The target is the bacterial L-amino acid N-acyltransferase YncA: MIRKATERDIARIVEIRNSVTENRLSDPGKITLDELRWFIANPGIFVWEQQGDVQGFCAGDPRNGNLWALFVDDAFAKRGIGTALLARACSVLEDAGHDRIWLTTDPKTRAERLYRQAGWELIGEKDDELLFELKLPGGST

The starting nanobody, numbered sequentially along its chain: QVQLVESGGGLVQAGGSLRLSCAASGFSISGASAAWYRQAPGKEREWVAAIISSGGVTKYADSVKGRFTISRDNAKNTVYLQMNSLKPEDTAVYYCYVLDDNKYWGQGTQVTVSA

The predicted pose of the binder on its target:
Amino acid sequence: MIRKATERDIARIVEIRNSVTENRLSDPGKITLDELRWFIANPGIFVWEQQGDVQGFCAGDPRNGNLWALFVDDAFAKRGIGTALLARACSVLEDAGHDRIWLTTDPKTRAERLYRQAGWELIGEKDDELLFELKLPGGST
Amino acid sequence: QVQLVESGGGLVQAGGSLRLSCAASGFSISGASAAWYRQAPGKEREWVAAIISSGGVTKYADSVKGRFTISRDNAKNTVYLQMNSLKPEDTAVYYCYVLDDNKYWGQGTQVTVSA
Repeated sequence: MIRKATERDIARIVEIRNSVTENRLSDPGKITLDELRWFIANPGIFVWEQQGDVQGFCAGDPRNGNLWALFVDDAFAKRGIGTALLARACSVLEDAGHDRIWLTTDPKTRAERLYRQAGWELIGEKDDELLFELKLPGGST
Repeated sequence: QVQLVESGGGLVQAGGSLRLSCAASGFSISGASAAWYRQAPGKEREWVAAIISSGGVTKYADSVKGRFTISRDNAKNTVYLQMNSLKPEDTAVYYCYVLDDNKYWGQGTQVTVSA
């Protein structure tokens, strides 16, 4: 089940973000608590929760159309959680008025395969980073 | 009809500058994303720069960062690549790519940088 995160979820969100084996990169000290609090309120971080256990999260940046985060705990990979969270993050960005959204991700990962299967289009590529874009169906009315 | 026409390529001495243009017709680049790719003889095509419609974000390959600038002029329906401090290794055919509802490629323009 997907629900909106609260500040009580921050510790688990950080744990998931730091525990994944793919897209581990440059990030261990770069996400601040203030940044997480901002996204919780603007417009939300969304978590997949089952029986009180948060197993993944996502967030879209409403300011620029970036899919800012999509992470699933490796222990719960390959269960459709990533697909569900991706759909929610896209909906968040569509609701914010974006009709084209973008992300960066590491090549040769489950995330890359997920984005390609979901119809994201490659627009840039270098050795260790892919730049994808997705055109959303019509935005808000 | 839909068309991308590149121009501005040519022969230039190392250290020189060129400005590539990619003029779109038959559709608006407003709200689209664009990129430049290049392919040197005997090498794979490589991405050079992109400008993303959302938020005006620009990205560059490490090999050109600080020397090349991608930009766009929506009123002229044109994407640009300003290339400064050119090096012989920048010699390639440069391709404009525009991602809208469809994927559009230009036919390429040759850039040759002599020592």

All structures and outcomes here are computed predictions, untested by experiment.

## Mutant 1: I52Y/D100Y/K103P

With I52Y/D100Y/K103P applied, binding to the target is presumably reduced. The binder's CDR2 Ile52 packs against target Trp102 and Leu131, while CDR3 Asp100 and Lys103 form salt bridges with target Arg100 and Glu121. The mutant has no reliable placement, and either the added bulk or the lost charges could be responsible.

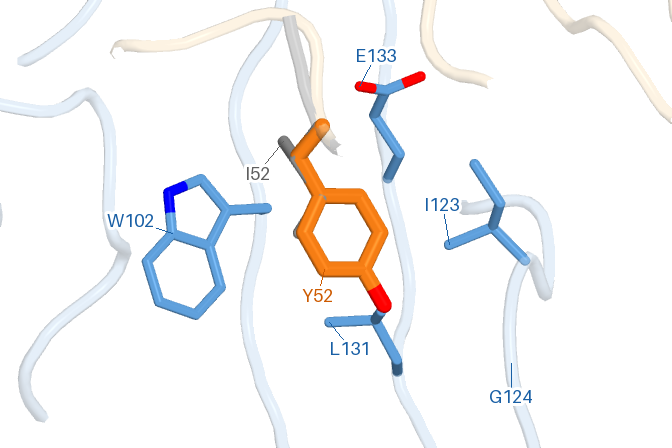
I52Y overlaid on the earlier pose near target Trp102 and Leu131, with the old side chain gray, the new one orange and target residues blue. Each close-up shows one of several predicted models, with close polar atoms joined by dashes; the text goes by what most predictions agree on, which may be fewer bonds.

## Mutant 2: Y97S

Adding Y97S to the binder should make binding weaker. Tyr97 in CDR3 rests against target Ile123, and with serine the docking becomes uncertain. Serine is probably too small and polar to cover that hydrophobic side chain.

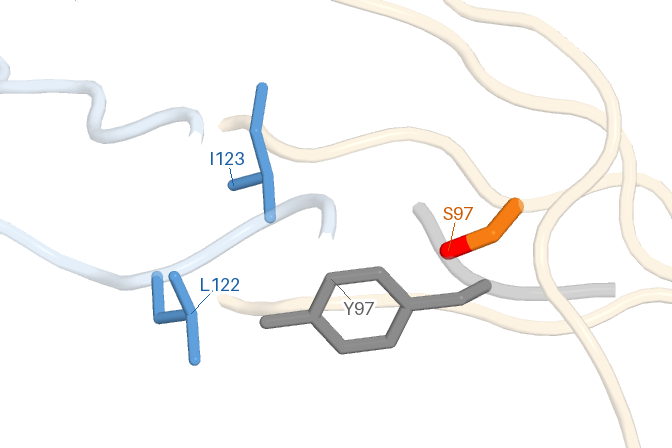
Y97S beside target Leu122 and Ile123.

## Mutant 3: S33G/A50V/D100M

S33G/A50V/D100M appears in the model to impair binding. It removes the hydrogen bond from CDR1 Ser33 to target Glu133 and the binder's Asp100 salt bridge, and enlarges CDR2 Ala50, which grazes target Ile123 and Leu131. No dependable complex emerges, and the three effects can't be separated.

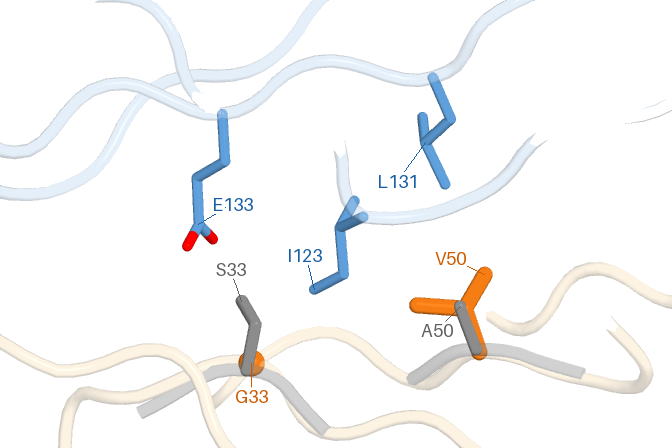
S33G and A50V overlaid on the earlier pose, with target Ile123, Leu131 and Glu133.

## Mutant 4: S54G/D101N

So here's the deal with S54G/D101N: it is predicted to bind better. CDR2 position 54 loses its hydrogen bond to the backbone of target Arg100, and CDR3 position 101 trades a salt bridge with target Lys135 for a hydrogen bond. Those contacts don't explain the gain, but both substitutions carry forward.

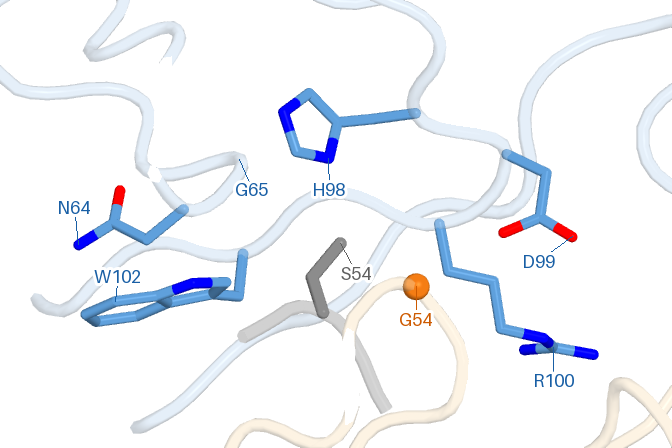
S54G near target Asp99, Arg100 and Trp102.

## Mutant 5: Y97W

In silico, Y97W should sharply lower affinity. The binder's Tyr97 packs on target Ile123, whereas the tryptophan version finds no convincing pose. Aromatic character alone seems insufficient, perhaps because the larger ring doesn't fit.

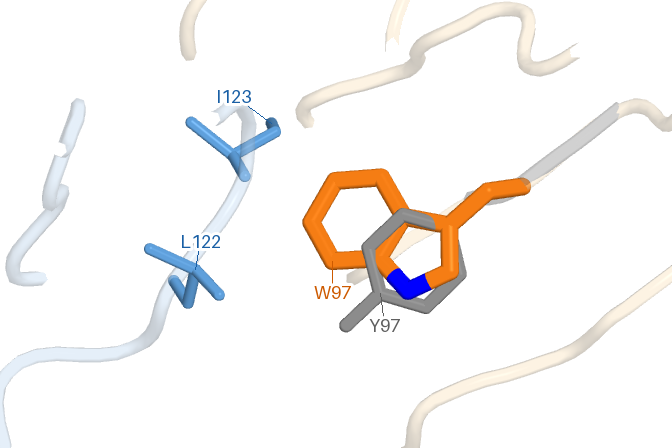
Y97W overlaid on the earlier pose, beside target Leu122 and Ile123.

## Mutant 6: S33Y

In the S33Y variant, predicted recognition of the target is far poorer than in the best design so far. The binder's Ser33 hydrogen bonds to target Glu133, and tyrosine leaves the complex unresolved. Its hydroxyl sits much farther from the backbone, on a ring that probably crowds the interface.

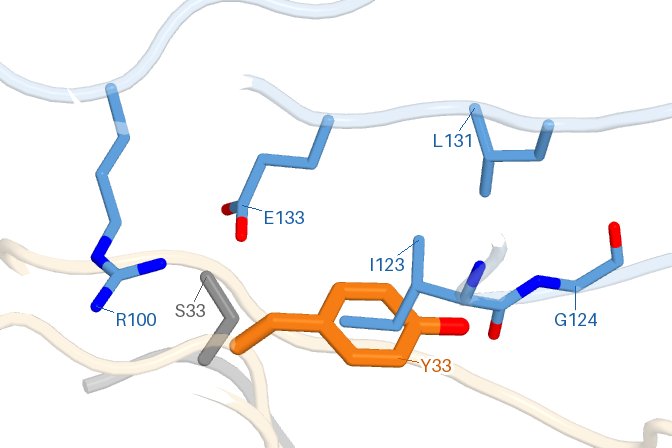
S33Y overlaid on the earlier pose, near target Arg100, Ile123 and Glu133.

## Mutant 7: S30T

With S30T applied, binding is presumably maintained. Neither serine nor threonine at this CDR1 position makes lasting contact with the target, so the extra methyl likely has little to do. Ser30 stays.

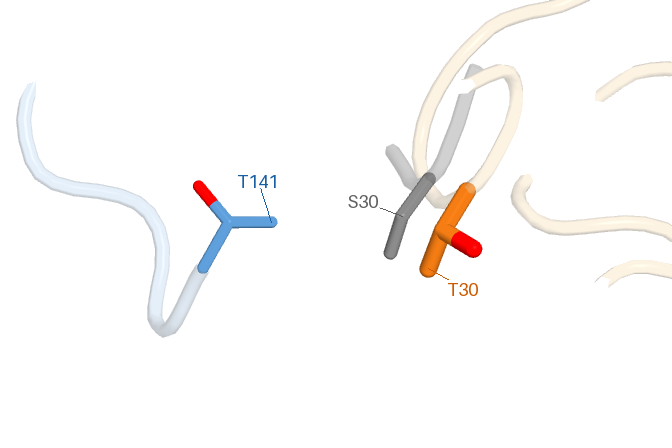
S30T with target Thr141.

## Mutant 8: A32V/G54K/K59A

Adding A32V/G54K/K59A should make binding much weaker. Beforehand, CDR1 Ala32 brushes target Arg100, CDR2 Gly54 has no stable contact, and CDR2 Lys59 packs on target Trp102 and Leu131. The mutant can't be placed reliably. Lost packing at 59 is plausible, as is trouble from either larger side chain.

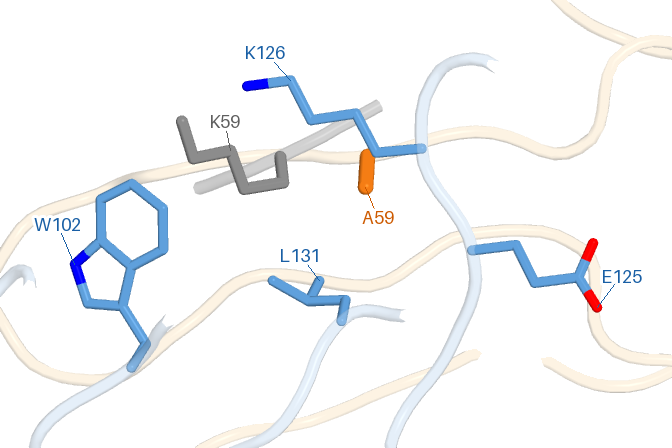
K59A near target Trp102, Glu125, Lys126 and Leu131.

## Mutant 9: A32Y

A32Y appears to impair predicted binding severely. The binder's Ala32 only skims target Arg100, yet tyrosine here yields no trustworthy pose. A lightly contacting position may still lack room, or may help shape its loop.

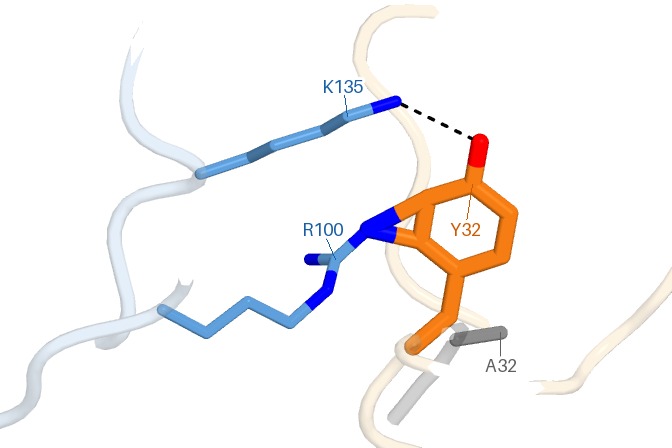
A32Y with target Arg100 and Lys135.

## Mutant 10: S33I

Here's the deal with S33I: it is expected to bind far worse. Isoleucine can't supply the hydrogen bond from binder position 33 to target Glu133, and no clear docking remains. Together with the tyrosine result, this suggests a need for a small polar side chain.

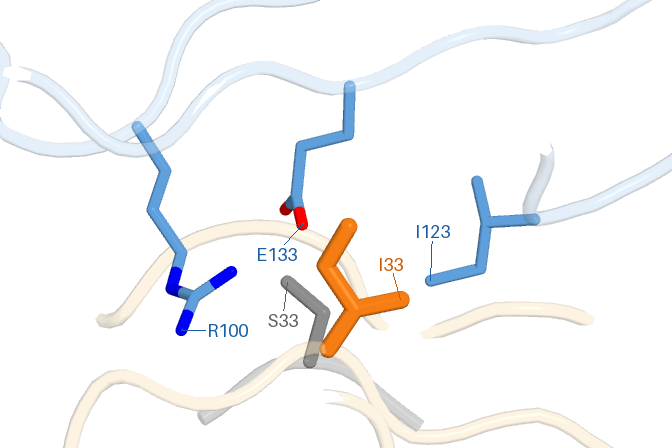
S33I overlaid on the earlier pose, with target Arg100, Ile123 and Glu133.

## Mutant 11: S53G

In silico, S53G should raise affinity. CDR2 Ser53 makes only glancing contact with target Asp99, Arg100 and Glu133, and glycine keeps just the touch on Arg100. Meanwhile, the binder's Asp100 gains a backbone hydrogen bond to target Arg100, so trimming the side chain may let the loops settle differently. Gly53 is kept.

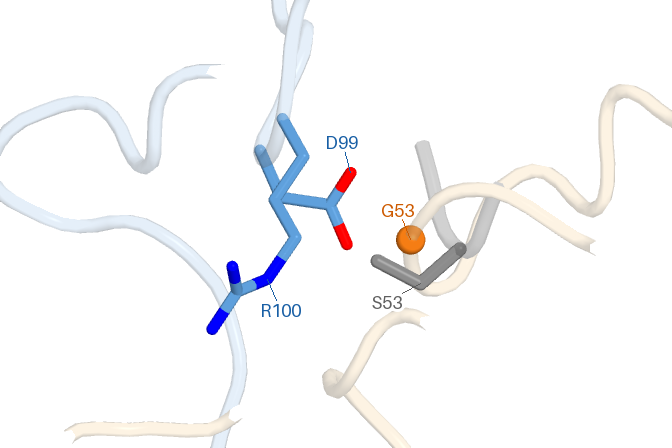
S53G beside target Asp99 and Arg100.

## Mutant 12: D100E

In the D100E variant, modelled recognition is about equal to that of the best design so far. The binder's backbone hydrogen bond from position 100 to target Arg100 gives way to a faint contact. Keeping the negative charge may compensate, but Asp100 stays.

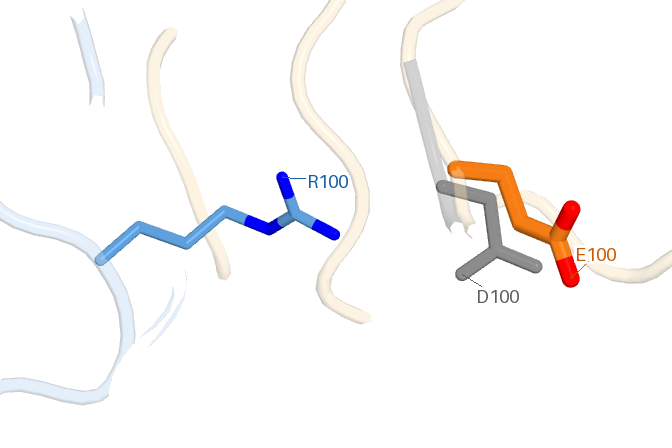
D100E next to target Arg100.

## Mutant 13: G54S

With G54S applied, binding is presumably enhanced. The binder's Gly54 hardly reaches target Asp99, whereas serine hydrogen bonds to it through both backbone and side chain. This restores the starting residue with a new partner, so its value probably depends on its neighbors, now including Gly53. Ser54 carries forward.

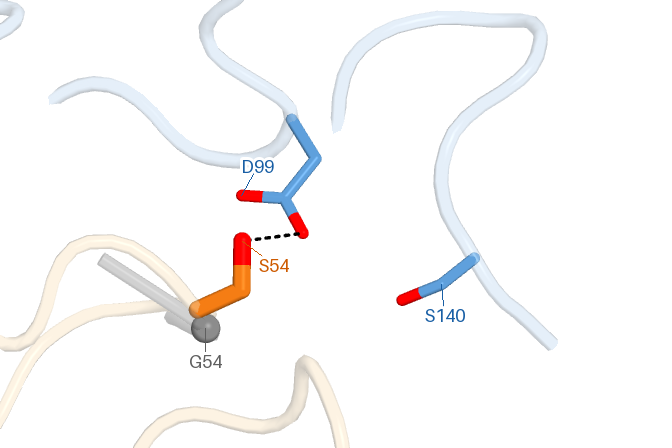
G54S with target Asp99 and Ser140.

## Mutant 14: I52D

Adding I52D should make binding far weaker. The binder's Ile52 lies against target Trp102 and Leu131, and aspartate gives no credible complex. Burying a charge on that hydrophobic patch is likely costly.

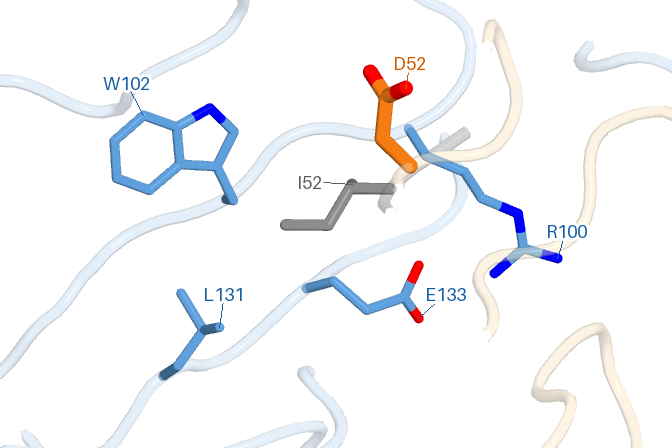
I52D overlaid on the earlier pose, near target Arg100, Trp102, Leu131 and Glu133.

## Mutant 15: L99I

L99I appears to improve predicted binding. CDR3 Leu99 packs on target Glu121 and Glu133 and makes a backbone hydrogen bond to target Arg100. Isoleucine loses that bond and packs on Ile123 and Glu133, while the binder's Lys103 picks up packing on Glu121. A better hydrophobic match with Ile123 may explain the gain, and Ile99 is kept.

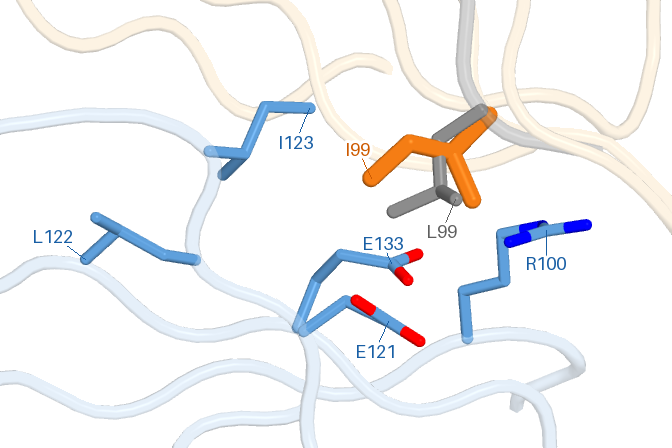
L99I among target Arg100, Glu121, Ile123 and Glu133.

## Mutant 16: Y97Q

So here's the deal with Y97Q: it is predicted to bind much worse. The binder's Tyr97 now only grazes target Leu122, yet glutamine leaves the pose uncertain. That slight contact doesn't explain the drop, though with serine and tryptophan also faring poorly, tyrosine's particular shape may support the binding face.

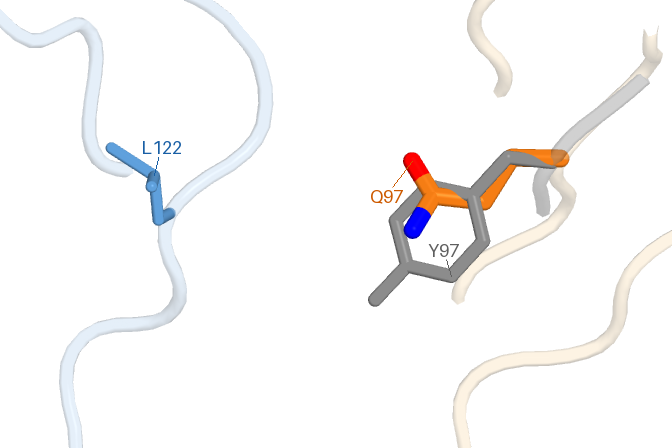
Y97Q beside target Leu122.

## Mutant 17: G31S/G55Q/K59V

In silico, G31S/G55Q/K59V should raise affinity. CDR1 Ser31 retains glycine's backbone hydrogen bond to target Arg100. CDR2 Gln55 packs on and hydrogen bonds to target His98, where glycine had no steady contact. Val59 covers target Trp102 and Leu131 as lysine did, without the charge.

Elsewhere, framework Tyr37 gains packing on target Ile123 and Gly124 and a hydrogen bond to the Gly124 backbone. The binder's Asp62 no longer sits near the like-charged target Asp127. In exchange, binder Trp47 loses its hydrogen bond to the Ile123 backbone, and Ile52 its packing on Leu131. No single substitution can be credited, and all three are kept.

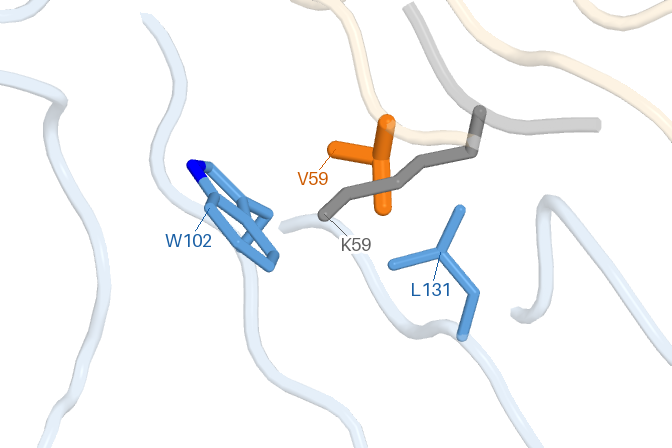
K59V against target Trp102 and Leu131.

## What the predictions favor

The best design overall is mutant 17, which carries G31S/S53G/G55Q/K59V/L99I/D101N and is predicted to bind far better than the start: QVQLVESGGGLVQAGGSLRLSCAASGFSISSASAAWYRQAPGKEREWVAAIIGSQGVTVYADSVKGRFTISRDNAKNTVYLQMNSLKPEDTAVYYCYVIDNNKYWGQGTQVTVSA

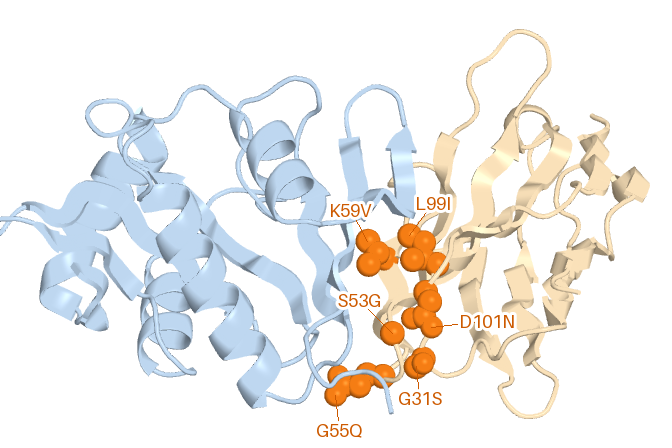
The final complex, with the target pale blue, the binder pale orange and side chains that differ from the start as orange spheres.

The predictions favor nonpolar cover for two patches on the target's strands. Binder Ile52, Val57 and Val59 meet target Trp102, with Val59 also reaching Leu131, while binder Ala35, Tyr37, Tyr97 and Ile99 surround target Ile123. Framework Tyr37 and Trp47 also hydrogen bond to the target backbone from Ile123 to Glu125.

Around these patches, the model favors well-placed polar partners: binder Ser33 for target Glu133, Ser54 for Asp99, Gln55 for His98, Asn101 for Lys135 and Lys103 for Glu121. Target Arg100 takes backbone hydrogen bonds from binder positions 31 and 100. Glycine suits binder position 53, while threonine at 30 and glutamate at 100 are tolerated.

On the binder, the predictions argue against bulk at 32 or 33, a negative charge at 52, and replacing Tyr97.